The target was a bacterial 2Fe-2S iron-sulfur cluster binding domain-containing protein.

Target sequence: MLPPGSLHLERFRAPDRPGLPPSDGGFEVELRRTGTTLRVPPDRTLLDVVREAVPGVPSSCEQGVCGTCETKVLAGTPDHHDVLLTDEEREEGTTMMICVGRSRSARPTLDL

Starting minibinder: NRRHELRKKMVAQLMQSEEGRRAFEAFNENGSLNRPPSPETREIVREILGRGFKFFEKLKRFLEKILQ

Predicted complex (target, then binder):
């Protein structure tokens, strides 16, 4: 029987499932070129979190329509919320609009 | 891919304008533009649509609404 502490002290949110984002809507993001991993809580956009580590990340409309915040995805499965990418581009999962997009996987890697 | 980058650039030209942003916001909220688009905005959209890019359905409908 597992100790009670292992259920709540190890995680402050529901346990992650393989290949799926955490149930609370948050996730972690690895920035490959910067060399850091950031936590993106459910109440903050990926763009805002990334800008704390990489202030020069471009953005314009921040509505997922203009493509200015498009960022290469090196690993993981994006949860797309933009209106610019086609269905085929979304399925490929090699790019995403970080101003509105989140993650279906626990720790995507971005080319930042 | 060069066509994707051109698609982004032309859409960004529209969305960098205050009129373009406000029109898209109104379209998202109400399904209408609230004001007739300027001739300049209509011309930008005409050029975008003339290139034959593929768009996600909502963006396509917005662009078409500008030209109505």
């Amino acid at each position: 029987m597992l100790p009670p502490g292992s259920l709540h002290l190890e995680r402050f949110r529901a346990p992650d499932r393989p290949g799926l984002p955490p149930s609370d809507g948050g996730f972690e993001v690895e920035l490959r070129r910067t060399g850091t991993t950031l936590r993106v809580p459910p109440d903050r956009t990926l763009l805002d979190v990334v800008r704390e580590a990489v202030p020069g990340v471009p953005s314009s409309c921040e509505q997922g329509v203009c493509g200015t915040c498009e960022t290469k995805v090196l690993a993981g499965t994006p949860d797309h919320h933009d209106v610019l990418l086609t269905d085929e581009e979304r399925e490929e999962g090699t790019t995403m609009m970080i101003c509105v997009g989140r993650s279906r996987s626990a720790r995507p890697t971005l080319d930042l | 891919n060069r066509r994707h980058e051109l698609r982004k650039k032309m859409v960004a030209q529209l969305m960098q304008s205050e009129e373009g942003r406000r029109a898209f916001e109104a379209f998202n909220e109400n399904g209408s533009l609230n004001r007739p688009p300027s001739p300049e905005t209509r011309e930008i959209v005409r050029e975008i649509l003339g290139r034959g890019f593929k768009f996600f359905e909502k963006l396509k409908r917005f662009l078409e609404k500008i030209l109505q």

All structures and binding outcomes here were computed, not measured.

The first candidate carried E25D and F56P. In the starting binder, E25 on helix 2 grazed target Q63, and loop residue F56 rested against target V83 and R90. With both mutations introduced, the prediction was tighter binding, and this became the current lead. D25 hydrogen-bonded to target Q63, while P56 lay along target V83, L84 and L85. Either change could have helped.

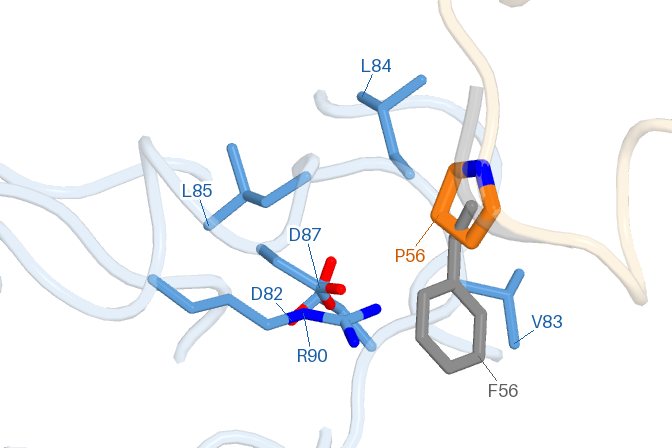
F56P near target V83, L84, L85 and R90, with the old side chain gray, the new one orange and target residues blue. These views use one predicted model apiece and draw its polar contacts as dashes; the discussion ignores those that don't recur across predictions.

F55R and L59M changed the binder's loop residue F55, which touched target L84, and helix 4 residue L59, which touched target V65 and L84. The candidate was expected to bind far less tightly than the current lead. It could not be placed reliably on the target, possibly because either mutation disturbed hydrophobic packing around L84.

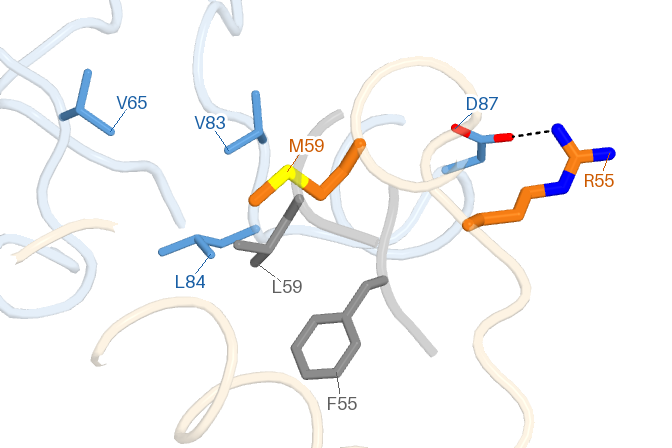
L59M and F55R near target V65, V83 and L84.

A12S added a hydroxyl to a helix 1 residue that brushed target C66. Against the current lead, the predicted outcome was a wash, and the mutation was not kept. S12 only skimmed target C66 and T68, probably too lightly to matter.

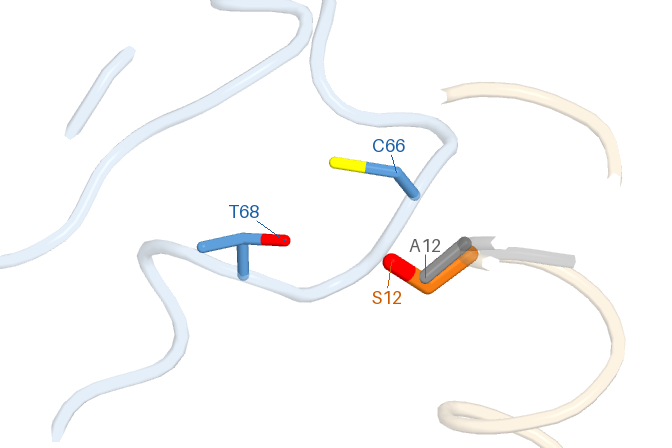
A12S beside target C66 and T68.

D25E restored the longer acid where the binder's aspartate had hydrogen-bonded to target Q63. In silico, affinity was about the same, and D25 stayed. Glutamate lost the hydrogen bond at no apparent cost, which pointed to F56P as the source of the earlier gain.

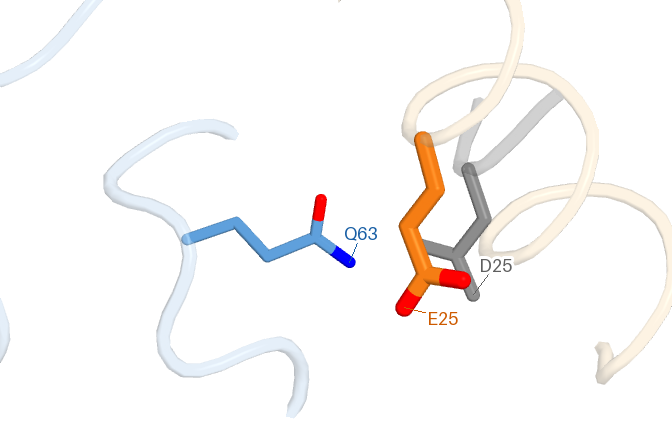
D25E beside target Q63.

R7L and P56M came together. R7, on binder helix 1, lay against target L84 and formed a salt bridge with target E89, while P56 touched target V83, L84 and L85. Introducing the pair gave much looser predicted binding, and neither was kept. No dependable complex emerged. Leucine could not form the salt bridge, a plausible cause, though methionine may have contributed.

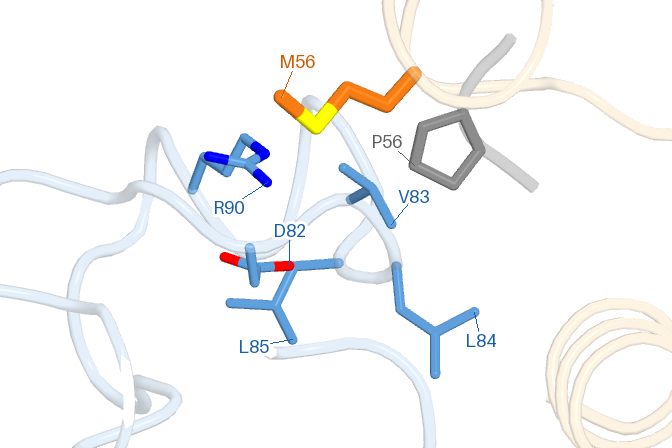
P56M near target V83, L84, L85 and R90.

R7E reversed the charge facing target E89, and M15K put a charge on helix 1 where methionine had covered target V65 and C66. With these, the binder was expected to bind much less tightly, and both were dropped. Its position was uncertain, but repulsion from E89 and burial of a lysine were both plausible penalties.

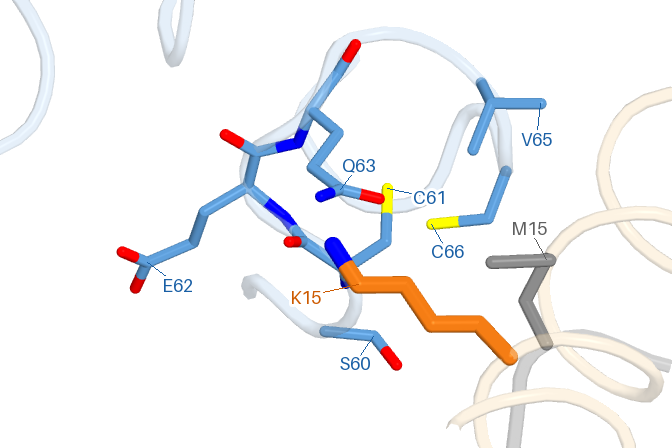
M15K, overlaid on the earlier design's pose, near target Q63, V65 and C66.

L59V shortened the helix 4 side chain that met target V65 and L84. The computed result was a large loss relative to the current lead, so leucine stayed. No trustworthy pose was found. Valine is also hydrophobic, but may have lacked the reach, and its β-branch suits helices less well.

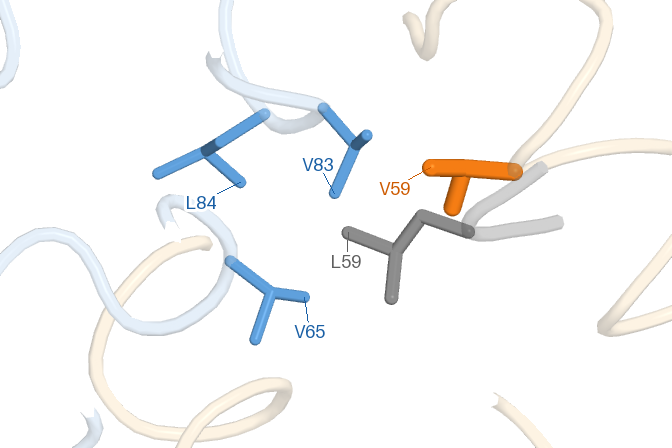
L59V near target V65, V83 and L84.

A12G removed a methyl group that grazed target C66, and F24L replaced a helix 2 ring resting on target V65. In silico, the pair lowered affinity and was set aside. Both positions kept their contacts, but binder H4 moved from target E70 to E89, and binder R7 traded packing on target L84 for a hydrogen bond to its backbone. Glycine may have loosened the helix, or leucine filled the space less well.

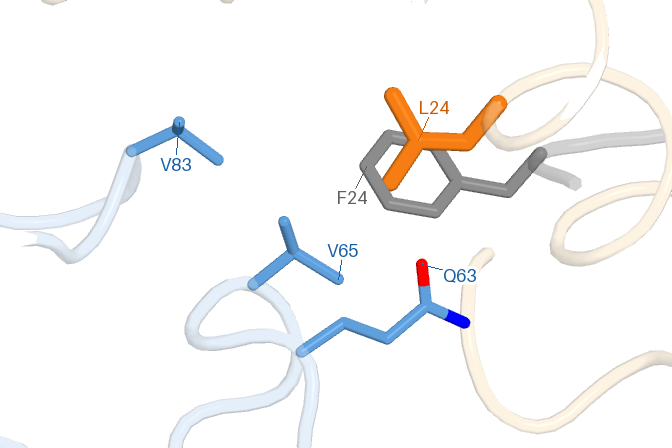
F24L near target Q63, V65 and V83.

Another candidate paired F24L, at the ring over target V65, with R7V, at the arginine touching target L84 and E89. Their introduction led to far looser modelled binding, and the current lead stood. The binder had no well-defined placement, and the missing salt bridge was again a suspect.

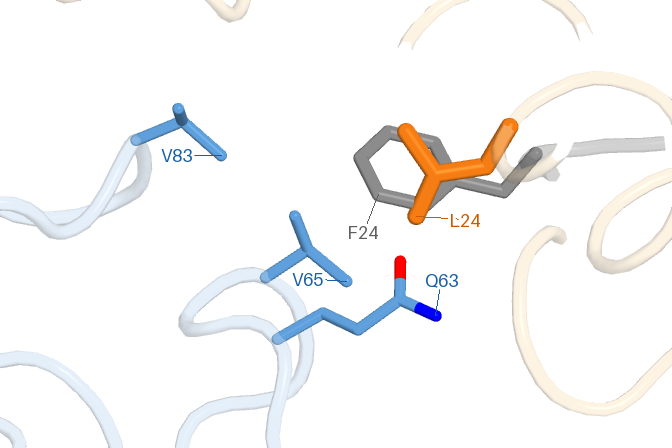
F24L, from the candidate with R7V, near target V65 and V83.

F24Y added a hydroxyl to that same ring, while N28Q lengthened a helix 2 residue with no lasting target contact. The binder was expected to bind about as tightly, and neither mutation was adopted. Y24 still covered target V65, and Q28 just reached target Q63. Binder H4 and R7 shifted as they had with A12G and F24L, and binder K8 gained a salt bridge to target E89, so that rearrangement was not necessarily harmful.

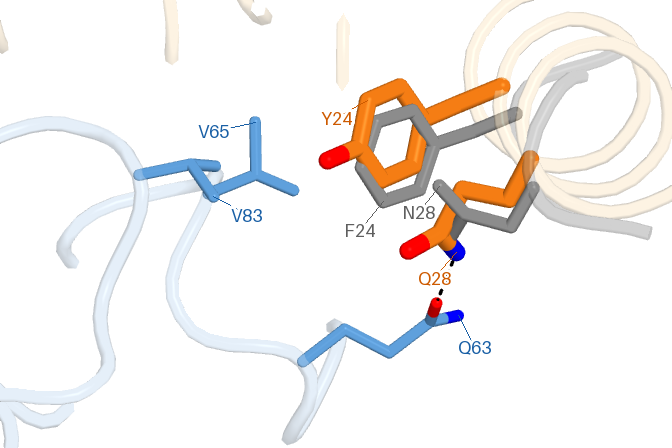
F24Y and N28Q near target Q63, V65 and V83.

P56H replaced the loop proline lying along target V83, L84 and L85, and K65L changed a binder helix 4 residue with no stable target contact. The predicted outcome was a large gain, making this the current lead. H56 touched target V83 and R90, binder K58 picked up target V83, and binder L65 stayed off the interface. A better-seated loop or a steadier helix might have helped, but the contacts did not settle which.

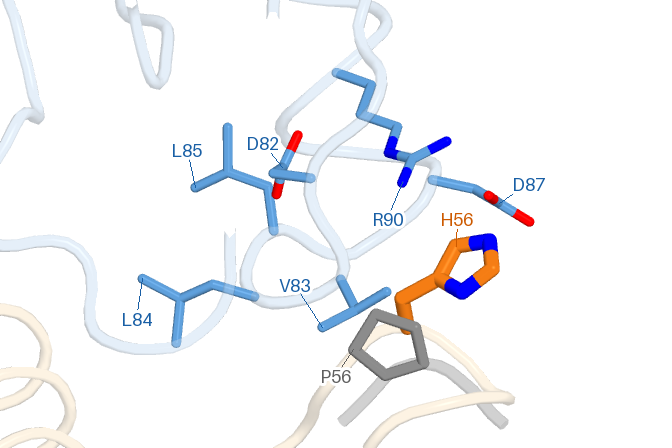
P56H near target V83, L84, L85 and R90.

H56G removed the loop side chain that leaned on target V83 and R90. In silico, it raised affinity, and the candidate became the current lead. G56 made backbone-to-backbone hydrogen bonds with target V83, L84 and L85. Glycine's small size and flexibility probably let the two main chains approach and pair.

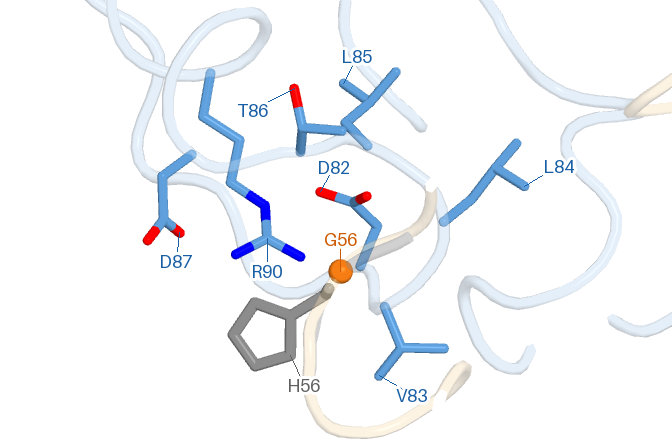
H56G beside target V83, L84, L85 and R90.

L59F enlarged the binder residue nestled among target V65, V83 and L84. Introducing it gave much looser predicted binding, and it was rejected. F59 retained only V83. Binder V11 and F24 also lost target V65, and binder D25 lost its bond to target Q63, suggesting that the bulky ring pushed the interface out of register.

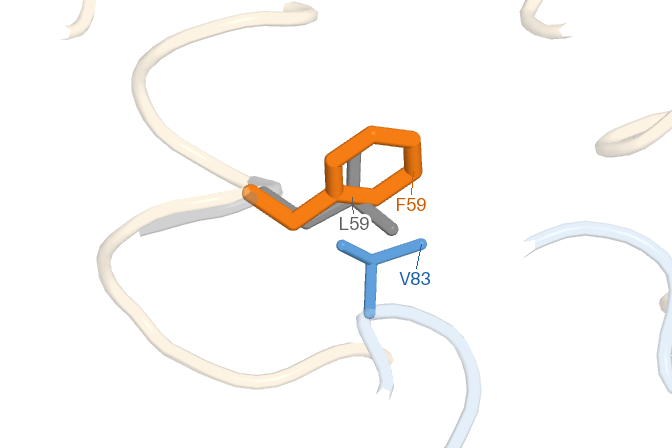
L59F beside target V83, with the old binder overlaid on the new pose.

K8A was combined with D25R. On binder helix 1, K8 touched target G67, E70 and L84 and formed a salt bridge with E70, while D25 bonded to target Q63. The candidate was expected to bind far less tightly and was discarded. A8 kept only G67, and R25 found no steady partner. Since D25E had mattered little, the lost lysine was the likelier cause, though arginine could have added its own penalty.

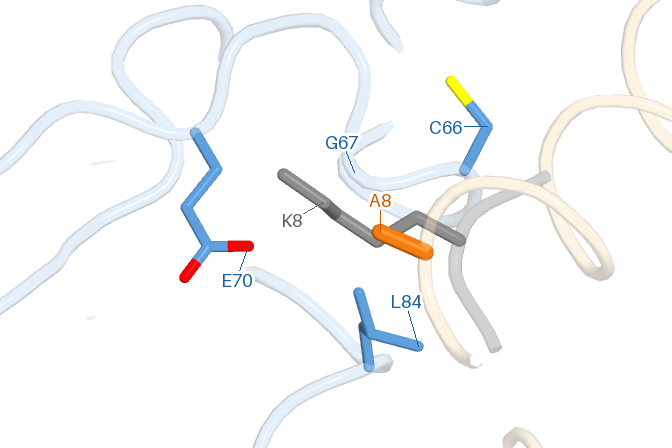
K8A near target G67, E70 and L84.

H4F and Q16M altered binder helix 1, where H4 lay against and hydrogen-bonded to target E70, and Q16 brushed target S60. Compared with the current lead, the computed outcome was a large loss, and neither was retained. F4 touched target E70 and L85, M16 still only brushed S60, and binder K8 slipped off target L84. Leaving a carboxylate against a ring unable to hydrogen-bond may have been costly.

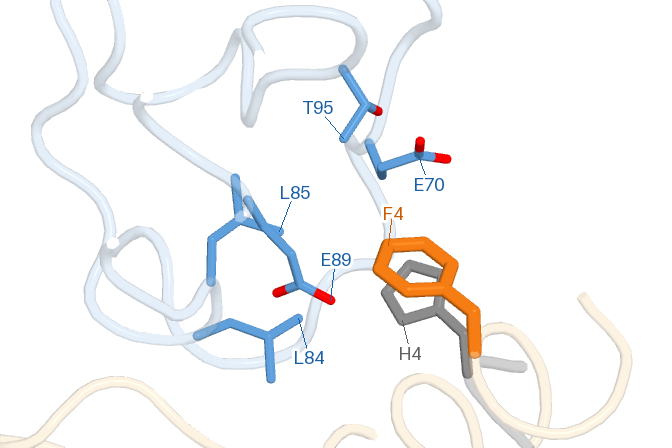
H4F near target E70, L85 and E89.

R7M and D25T replaced the binder's salt bridge partner for target E89 and its hydrogen bond partner for target Q63. In silico, affinity fell sharply, and the current lead held. The binding mode was unresolved. Every R7 replacement had fared badly, consistent with a need for its charge, although none was tried alone.

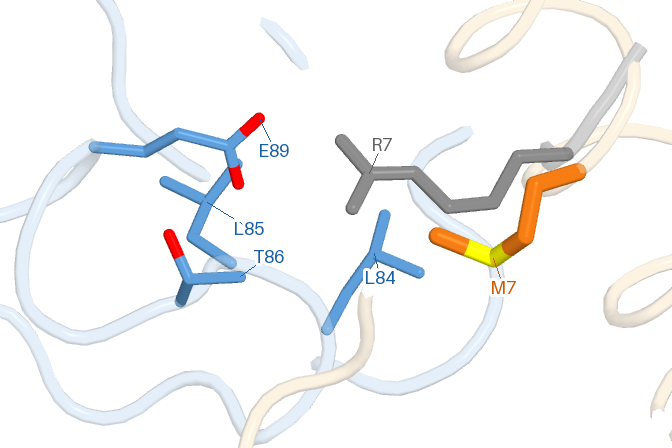
R7M, overlaid on the earlier design's pose, near target L84 and E89.

K8Q put a neutral amide in place of the binder lysine that met target G67, E70 and L84. Once it was introduced, predicted binding was far looser, so lysine stayed. Q8 touched L84 and hydrogen-bonded to E70, but binder G56 lost its backbone bond to target V83. A neutral hydrogen bond apparently could not replace the salt bridge.

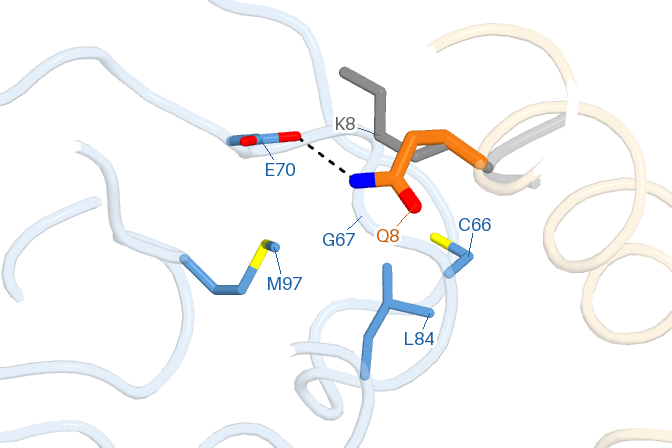
K8Q near target G67, E70 and L84.

M15F and F55I reshaped the binder's helix 1 contact with target V65 and its loop contact with target L84. The binder was expected to bind much less tightly, and both were dropped. F15 still met V65, but I55 only skimmed target L84, L85 and T86. Binder V11 lost target V65, and binder G56 lost its bonds to target V83 and L85, suggesting that the new shapes unseated the loop.

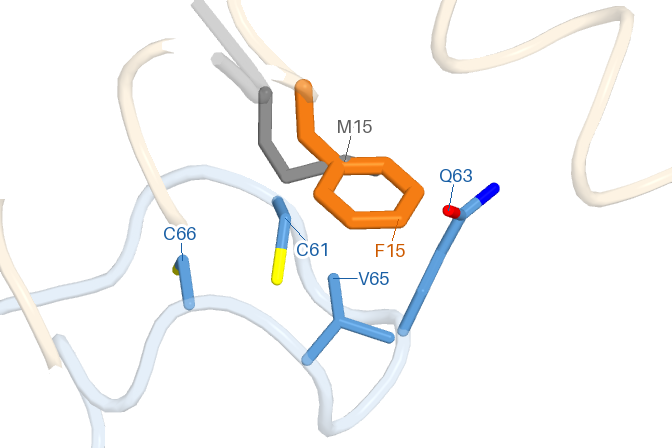
M15F near target Q63, V65 and C66.

The best design overall was the H56G candidate, which differed from the start by E25D, F56G and K65L. It was predicted to bind far better than the start, with a confidently modelled interface.

Final sequence: NRRHELRKKMVAQLMQSEEGRRAFDAFNENGSLNRPPSPETREIVREILGRGFKFGEKLKRFLELILQ

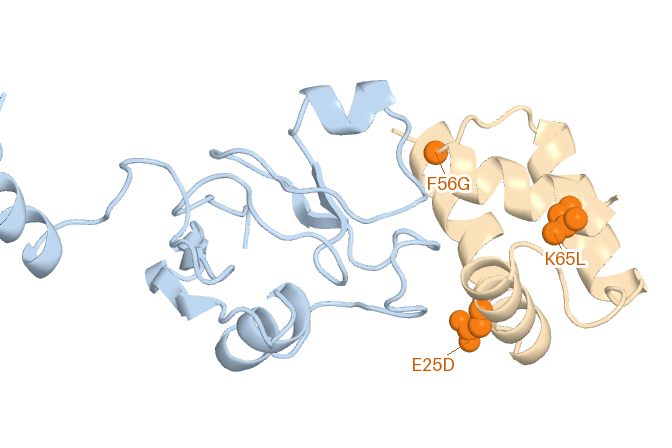
The final complex, with the target pale blue, the binder pale orange and the side chains that differ from the start as orange spheres.

For this target, the predictions favored a closely fitted hydrophobic surface over V65, V83 and L84, supplied by binder V11, M15, F24, F55 and L59. Binder position 59 preferred leucine to a smaller or larger side chain, 24 tolerated another aromatic, and 56 did best as a glycine pairing with the target backbone. On helix 1, they favored a hydrogen-bonding H4 and a positive K8 facing target E70, and a positive R7 facing target E89. Binder position 25 accepted either acid, and the contribution of L65 was never isolated. The changes to avoid were neutralizing those positive charges, resizing L59 and, less certainly, putting charges or different shapes at binder positions 15 and 55.